Computed changes to a nanobody against the peptidoglycan transglycosylase RlpA

RlpA is a bacterial enzyme that cleaves the glycan strands of peptidoglycan. The site considered here sets a mixed chemical problem. Exposed aromatic rings and a proline offer greasy surface, but acidic and basic side chains lie among them, so a binder must cover the former without burying or repelling the latter. An exposed strand edge also offers backbone hydrogen bonds, which depend on a close approach of the two chains.

The binder is a nanobody, a single antibody domain that makes contact through three loops, CDR1, CDR2 and CDR3. Both chains are numbered sequentially from the first residue shown.

Target, RlpA (possibly one domain of it): MLKLFTAIAAIAVASFNPSASSAGTMLASWYGPDFHGRTTANGETYNMYGLTAAHKTLPFGTKLRVCYKSCVDVRINDRGPFIGARELDLSYGAAQAVGLIDPGVASLSVTYLN

Starting nanobody: QVQLQESGGGLVQAGGSLRVSCAASGRTISLYATAWFRQAPGKEREFLAAMVFSGKTYYGDSVRGRFTISRDYAKNSVDLQLDGLRPEDTAVYYCAASSYGGYRRSPEEFDYWGQGTQVTVSS

Computed backbone of the complex, before any changes:
Amino acid sequence: MLKLFTAIAAIAVASFNPSASSAGTMLASWYGPDFHGRTTANGETYNMYGLTAAHKTLPFGTKLRVCYKSCVDVRINDRGPFIGARELDLSYGAAQAVGLIDPGVASLSVTYLN
Amino acid sequence: QVQLQESGGGLVQAGGSLRVSCAASGRTISLYATAWFRQAPGKEREFLAAMVFSGKTYYGDSVRGRFTISRDYAKNSVDLQLDGLRPEDTAVYYCAASSYGGYRRSPEEFDYWGQGTQVTVSS
Repeated sequence: MLKLFTAIAAIAVASFNPSASSAGTMLASWYGPDFHGRTTANGETYNMYGLTAAHKTLPFGTKLRVCYKSCVDVRINDRGPFIGARELDLSYGAAQAVGLIDPGVASLSVTYLN
Repeated sequence: QVQLQESGGGLVQAGGSLRVSCAASGRTISLYATAWFRQAPGKEREFLAAMVFSGKTYYGDSVRGRFTISRDYAKNSVDLQLDGLRPEDTAVYYCAASSYGGYRRSPEEFDYWGQGTQVTVSS
């Protein structure tokens, strides 16, 4: 009785089309001014007045709509945060736009845009 | 990197006042979210007060109305005025700073610490 099980995993690479969908919430903080001018993980210079964010694993270039007291769109260009339960670090400019400056840490509503 | 050094601790009678100071070197203190903590023997570090990048202040319940946090730009320091001192305020007082902005009160969220200054309040 023959029984050779050969599992060949055929990986079909589908093109990823952007879609706007809610990703739920992320616990977020923001970079202080001391980071301005440092090199981010994707090789850019961090501009604190830009609209960018850090995430542990999202691809660089991912665009998110993030909301707290108001909403802003950010682009992932950095890695982190690596402390505690935080999932997202906003640039100063993004934190200002959503009203996170003084609260410092809050859960944000997140929508993937691409 | 910022380096923090506390000063101004000492022995004071109950009801008295002290001003403790946290001098920063290497960087401008206003670039950081800053806080004061204290630790008595056998206890965990207790949050006392914070000042965030914008200058907004926050206080722990046990010290609200008695302690006042402020910045001194000329001395590059964040200071804590301790008024109405009680024997239970006896502790080592620590200054802390975080490169991440905004309000925070948990010790693990601060990256930079001074070595502390002893405040002792006698009966």

All structures and binding effects described here were computed, not measured, and may be mistaken.

In the starting model, CDR1 of the binder lay near target Pro33 and Asp34, with binder Arg27 in a salt bridge to Asp34. In CDR2, Phe53 packed on target Trp30, Pro33 and Tyr92, while Ser54 and Lys56 met target Asp102. In CDR3, Tyr100 packed among target Tyr31, Phe35 and Asp89, and the backbones of Ser99 and Gly101 bonded to those of target Gly32 and Trp30. Each candidate below was compared with the template, the best design so far, which at first was this nanobody.

The first candidate combined R27L, F53L and Y103V. Verdict: a large predicted loss, and the template stayed as it was. Arg27 had paired with target Asp34, Phe53 had packed on Trp30, Pro33 and Tyr92, and the backbone of Tyr103 had bonded to that of Asp102. The model no longer placed the variant reliably on the target. Loss of the positive charge facing Asp34 may have contributed, but the three changes were not separated.

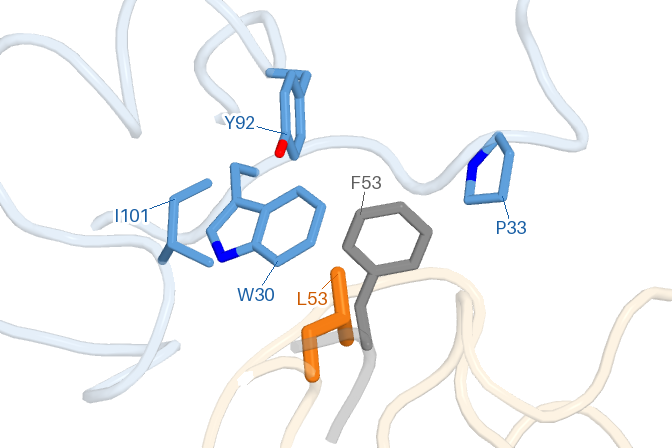
F53L in binder CDR2, with the old side chain gray, the new one orange and target residues Trp30, Pro33, Tyr92 and Ile101 blue. These views use one predicted model apiece and draw its polar contacts as dashes; the description keeps to bonds found in a majority of the models.

The second candidate carried Y32F, F53L, Y58S and G101V. Taken together, they appeared to disfavor binding strongly in the prediction, and none was kept. Tyr32 had packed on and hydrogen-bonded to target Asp34, Phe53 had covered the Trp30 patch, Tyr58 had only grazed Asp102, and Gly101 had paired backbone to backbone with Trp30. No dependable placement remained from which to read new contacts, so the loss cannot be assigned to any one change.

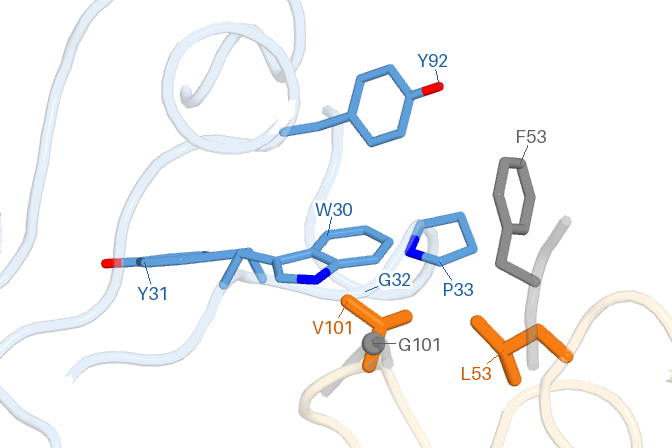
G101V and F53L, shown with target Trp30, Tyr31, Gly32, Pro33 and Tyr92.

The third candidate made one change in CDR3, R104Y. After it, the predicted affinity for the target was much higher, and the variant became the template. Arg104 had sat close to target Arg86, a pairing of like charges; Tyr104 made no steady target contact. Relief of that repulsion is the likely reason. Elsewhere, Arg27 gained a bond to the backbone of Asp34, Ser99 one to Asp34, and the backbone of Gly101 one to Arg86, while Phe53 lost Tyr92 and Tyr103 lost its backbone bond to Asp102.

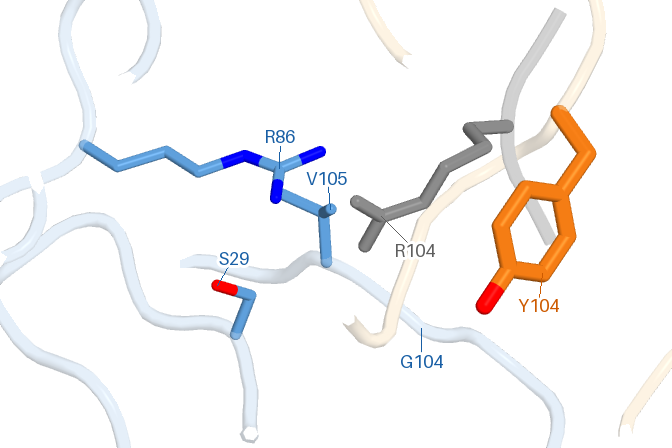
R104Y in CDR3, near target Ser29, Arg86, Gly104 and Val105.

The fourth candidate joined Y32F in CDR1, V52R in CDR2 and S99G in CDR3. This variant was predicted to bind the target more tightly than the template, and it replaced it. Phe32 kept its packing on target Asp34 without the former hydrogen bond. Arg52 bonded to the backbone of Asp102, which Val52 had only grazed. Gly99 kept the backbone pairing with Gly32 but gave up the side-chain contacts with Asp34 and Phe35. The new arginine near an acidic residue may have helped, though the changes were scored only as a set.

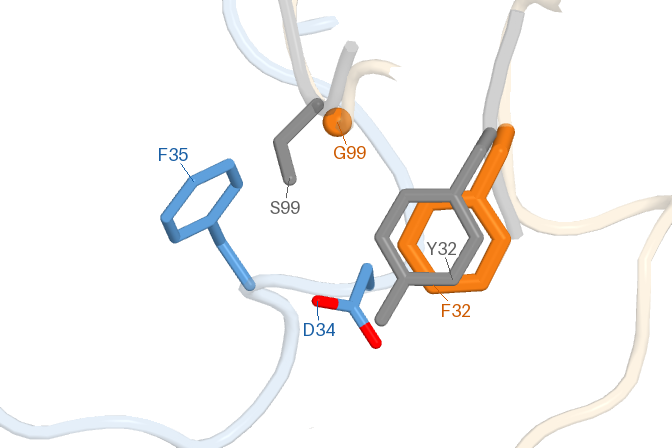
S99G and Y32F, beside target Asp34 and Phe35.

The fifth candidate introduced L31T, R52E, Y100L and E108L, and what resulted was a steep decline in predicted binding. The template was retained. In it, Leu31 packed on target Pro33 and Asp34, Arg52 bonded to the backbone of Asp102, Tyr100 packed on Tyr31, Phe35 and Asp89, and Glu108 came marginally near Ile83. The variant had no trustworthy pose. R52E placed a negative charge where the target is acidic, a plausible contributor among four.

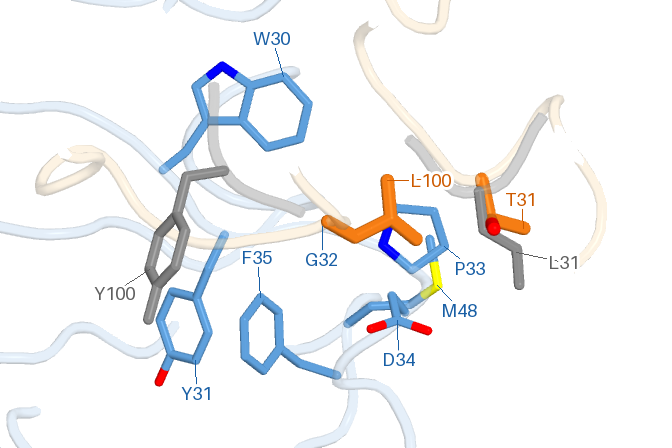
Y100L and L31T, with the variant laid onto the earlier design's pose, near target Trp30, Tyr31, Gly32, Pro33, Asp34, Phe35 and Met48.

The sixth candidate was scored with F32N, K56N and G102Q. Verdict: a large computed loss, with nothing carried forward. Phe32 had packed on target Asp34 and Lys56 on Asp102, while Gly102 had made slight contact with Arg86 and the Pro103 to Val105 stretch. The modelled interface became unreliable. K56N removed a positive charge facing Asp102, which may have mattered, but the share of each change is unknown.

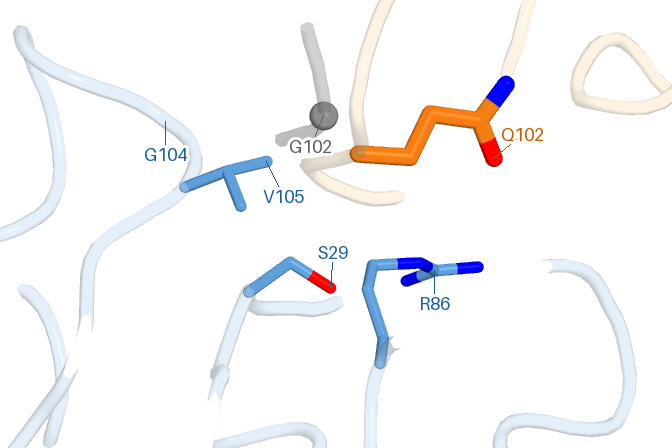
G102Q in CDR3, near target Ser29, Arg86, Gly104 and Val105.

The seventh candidate tested L31Y in CDR1. Taken on its own, it appeared to be binding-neutral in the prediction, and the template was left alone. Leu31 and Tyr31 both packed on target Pro33 and Asp34. This suggests that either greasy side chain, aliphatic or aromatic, can serve at this position.

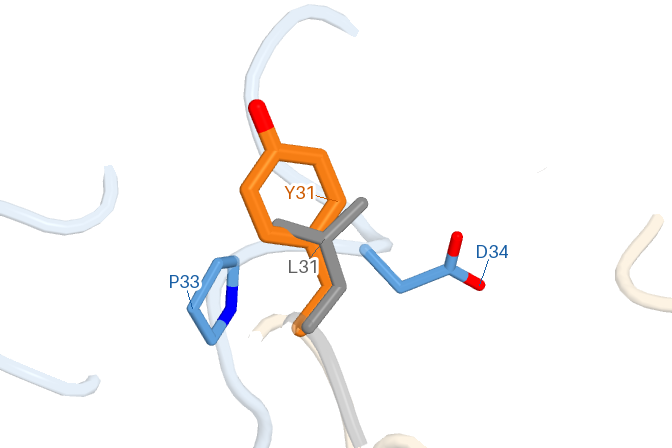
L31Y in CDR1, against target Pro33 and Asp34.

The eighth candidate combined L31R, A33N, G99S and D111A. After these changes, the predicted affinity was far lower, and the template stood. Arg31 made only marginal contact with target Pro33 and Asp34, where Leu31 had packed. Asn33 came slightly near Trp30, and position 111 touched nothing before or after. Ser99 kept the backbone pairing with Gly32 and regained contacts with Asp34 and Phe35, which did not rescue the set. The weakened greasy contact at position 31 is one possible cause.

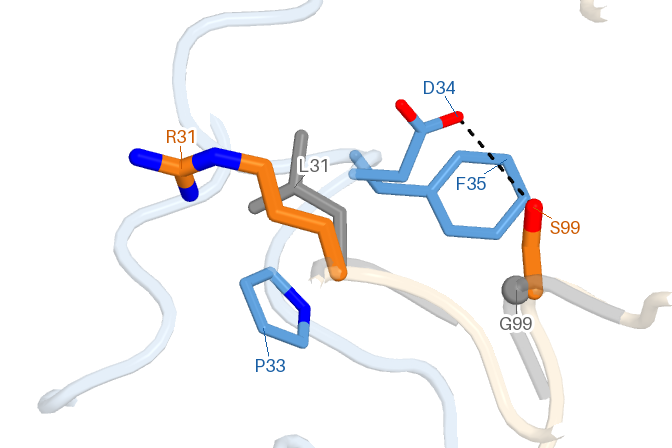
G99S and L31R, near target Pro33, Asp34 and Phe35.

The ninth candidate held three CDR3 changes, G99Y, G102Q and E109V. The variant was predicted to bind the target much less tightly than the template, which was kept. Gly99 had paired through its backbone with target Gly32, Gly102 had lightly touched Arg86 and its neighbors, and Glu109 had formed a salt bridge with Arg86. No confident arrangement survived. E109V removed the charge that answered Arg86, which may be part of the reason.

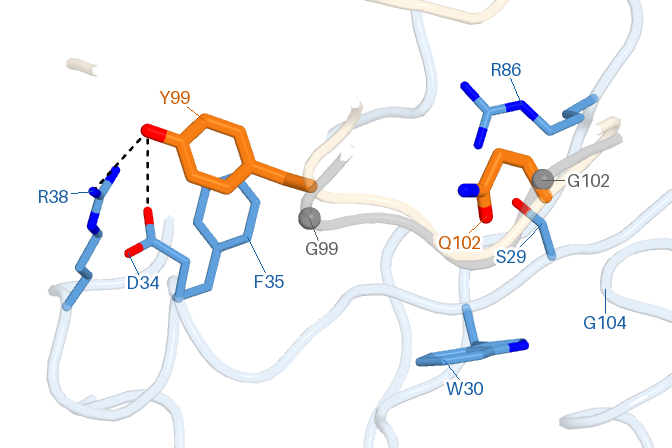
G102Q and G99Y, near target Ser29, Trp30, Asp34, Phe35, Arg38, Arg86 and Gly104.

The tenth candidate introduced F32K, R52L and Y103I, and the outcome was a severe decline in predicted binding. The template did not change. Phe32 had packed on target Asp34, Arg52 had bonded to the backbone of Asp102, and Tyr103 had packed on Val105. The complex could no longer be modelled with confidence. Loss of the aromatic ring at position 32 or of the charge at position 52 could each have contributed.

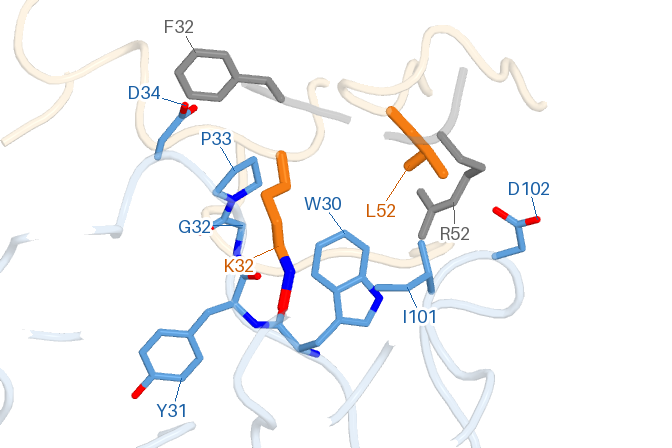
F32K and R52L, near target Trp30, Tyr31, Gly32, Pro33, Asp34, Ile101 and Asp102.

The eleventh candidate was scored with G101V alone, in CDR3. Verdict: a plain predicted loss, so glycine stayed. Val101 kept the backbone pairing with target Trp30 and even packed on that residue, and binder Tyr58 gained a bond to the backbone of Asp102. The contacts therefore do not explain the result; the added bulk may carry a cost that they do not show.

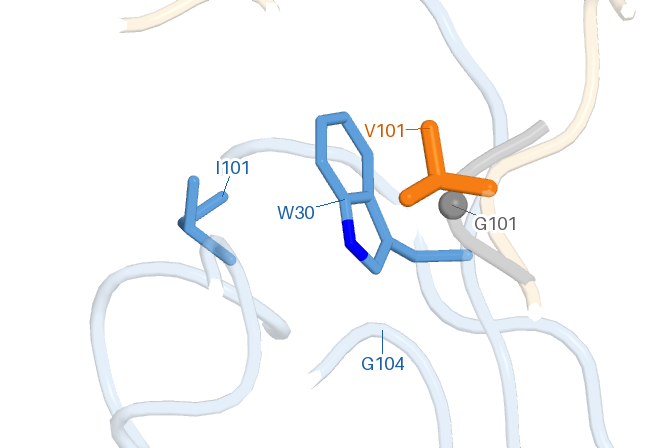
G101V in CDR3, near target Trp30, Ile101 and Gly104.

The twelfth candidate made the single CDR1 change F32Q. Taken on its own, it appeared to disfavor binding strongly in the model, and Phe32 was retained. The phenylalanine had packed on target Asp34; with glutamine there, the pose was no longer credible. The likely reason is that a polar side chain cannot replace the aromatic surface.

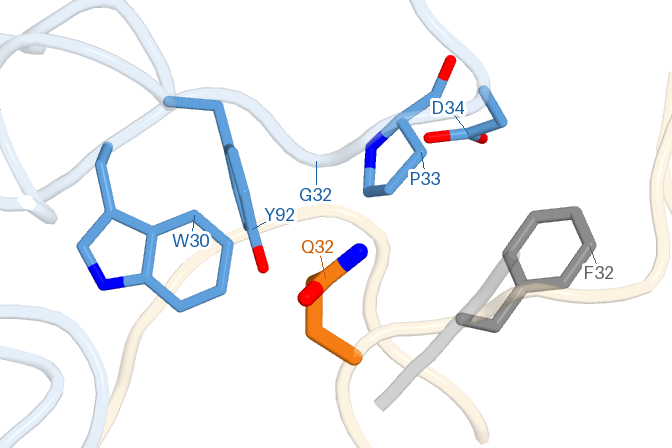
F32Q in CDR1, near target Trp30, Gly32, Pro33, Asp34 and Tyr92.

The thirteenth candidate combined F32L, S54R, Y100G and P107D. After these changes, the computed affinity was much lower, and the template remained. Leu32 lost the steady contact with target Asp34, and Gly100 kept only a faint touch on Trp30 in place of packing on Tyr31, Phe35 and Asp89. Arg54 packed on Ile101 and Asp102, and position 107 stayed clear of the target. Loss of two aromatic side chains may have outweighed the new CDR2 contacts.

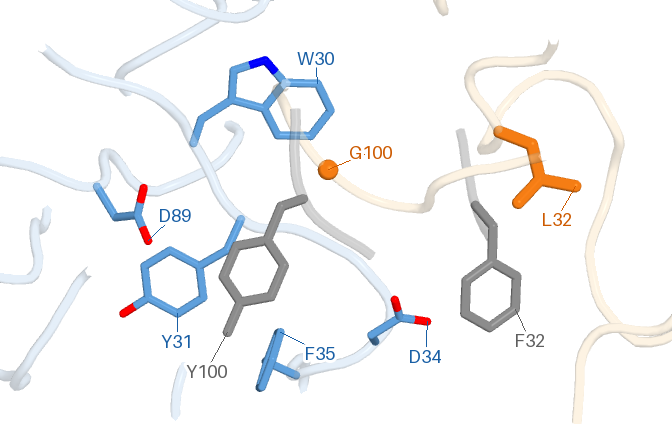
Y100G and F32L, near target Trp30, Tyr31, Asp34, Phe35 and Asp89.

The fourteenth candidate tested Y103M in CDR3. This variant was predicted to bind about as tightly as the template, and it was not adopted. Tyr103 had packed on target Val105, whereas Met103 only brushed Pro103. The backbone of Gly101 gained bonds to Ser29 and Arg86, and Tyr100 packed on Ile83, but Ser54 and Lys56 lost their contacts with Asp102. These gains and losses may roughly cancel.

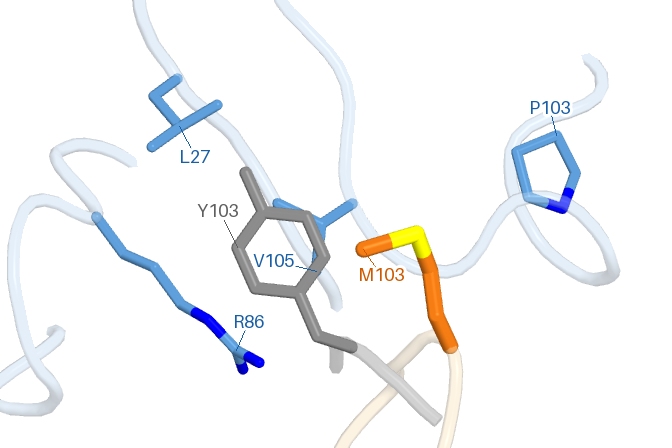
Y103M in CDR3, near target Leu27, Arg86, Pro103 and Val105.

The fifteenth candidate introduced F32N, K56S, Y58W and E109D, which gave a sharp decline in predicted binding. The template was unchanged. Phe32 had packed on target Asp34, Lys56 on Asp102, Tyr58 had made slight contact with Asp102, and Glu109 had paired with Arg86. The variant lacked a dependable pose. Asparagine offers no aromatic surface at position 32, one likely factor among several.

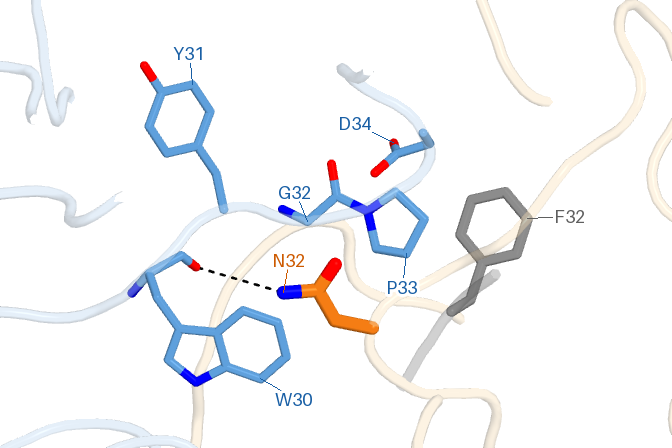
F32N in CDR1, near target Trp30, Tyr31, Gly32, Pro33 and Asp34.

The sixteenth candidate was scored with L31G, S54E, G99S and G101A. Verdict: a large predicted loss, and none of the four was kept. Leu31 had packed on target Pro33 and Asp34, Ser54 had bonded to Asp102, and Gly99 and Gly101 had paired through their backbones with Gly32 and Trp30. The model gave no firm placement. L31G stripped away a greasy side chain, which may have contributed.

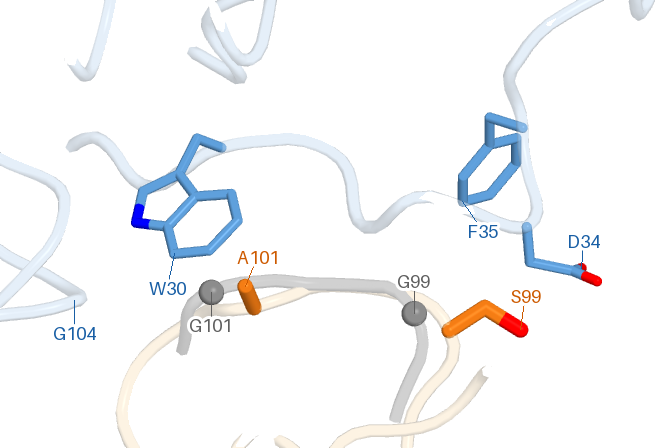
G101A and G99S, near target Trp30, Asp34, Phe35 and Gly104.

The seventeenth candidate joined S54D in CDR2 with S98T, R105Y and S106L in CDR3. Taken together, they appeared to favor binding in the prediction, and all four entered the template. None of the new side chains held a steady target contact, and Ser54's bond to target Asp102 was lost. The visible gain came from unchanged Arg52, which packed on Trp30, bonded to the backbone of Ile101 and formed a salt bridge with Asp102. That opposite-charge pairing may explain part of the improvement, but not which change brought it about.

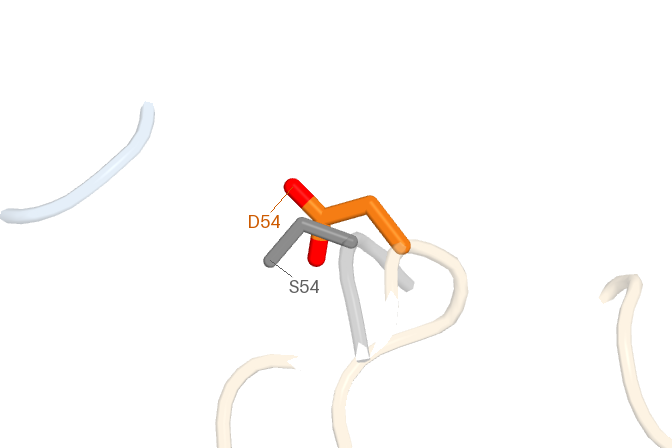
S54D in CDR2, with the old binder laid onto the new pose and no target residue close enough to be drawn.

The eighteenth candidate made one CDR2 change, Y58K. After it, the predicted affinity was plainly lower, and Tyr58 was kept. The tyrosine had only grazed target Asp102, and Lys58 made no steady contact at all. Arg52 also lost its packing on Trp30 and its bond to the backbone of Ile101, which probably accounts for much of the loss.

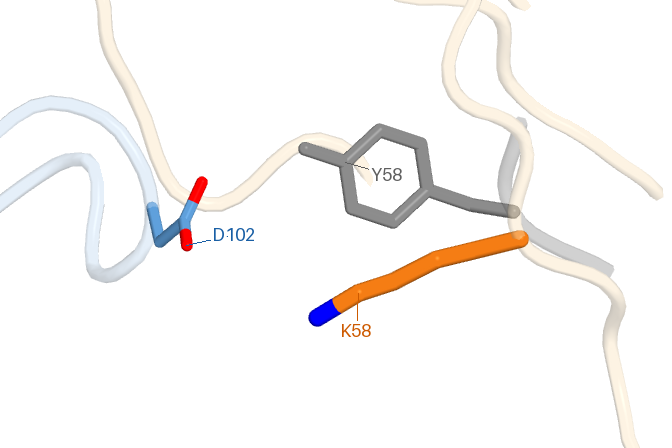
Y58K in CDR2, near target Asp102.

The best design overall was therefore the template formed by the seventeenth candidate. It carries Y32F, V52R, S54D, S98T, S99G, R104Y, R105Y and S106L, and its predicted affinity is far higher than that of the starting nanobody.

Best nanobody: QVQLQESGGGLVQAGGSLRVSCAASGRTISLFATAWFRQAPGKEREFLAAMRFDGKTYYGDSVRGRFTISRDYAKNSVDLQLDGLRPEDTAVYYCAATGYGGYYYLPEEFDYWGQGTQVTVSS

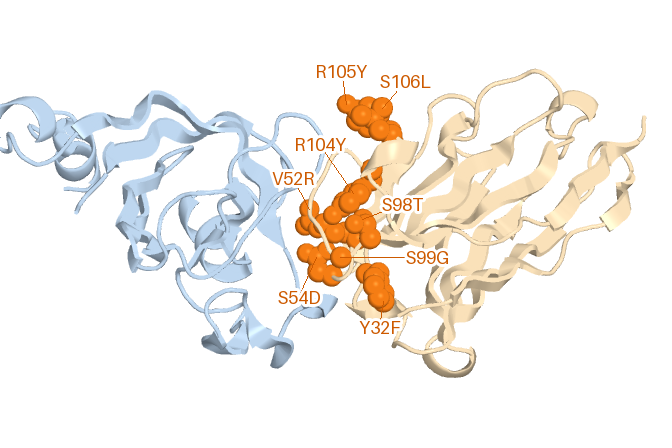
The whole complex, with the target pale blue, the binder pale orange and the side chains that differ from the start as orange spheres.

For this target, the predictions favor a binder that matches greasy surface with greasy side chains and charge with opposite charge. In CDR1, position 32 should be aromatic, since F32Q alone was costly and every set that replaced the ring there did badly. Position 31 accepts leucine or tyrosine against target Pro33 and Asp34; sets with threonine, arginine or glycine there all fared poorly. Arg27 is best kept opposite Asp34, though its replacement was tried only within a set.

In CDR2, arginine at 52 suits the acidic Asp102 region, and the sets that removed it lost heavily. Phe53 on the Trp30 patch and Lys56 near Asp102 also look worth keeping, on grouped evidence only. Tyrosine at 58 is preferred to lysine, even though it touches little itself.

In CDR3, glycine at 101 is favored over valine, and glycine at 99 appeared in the better designs, though its own effect was not isolated. Tyr100 among target Tyr31 and Phe35, and Glu109 opposite Arg86, appear useful on similarly grouped evidence. Position 103 tolerates methionine. The clearest thing to avoid is positive charge at position 104, close to target Arg86: its replacement by tyrosine gave a large predicted gain by itself.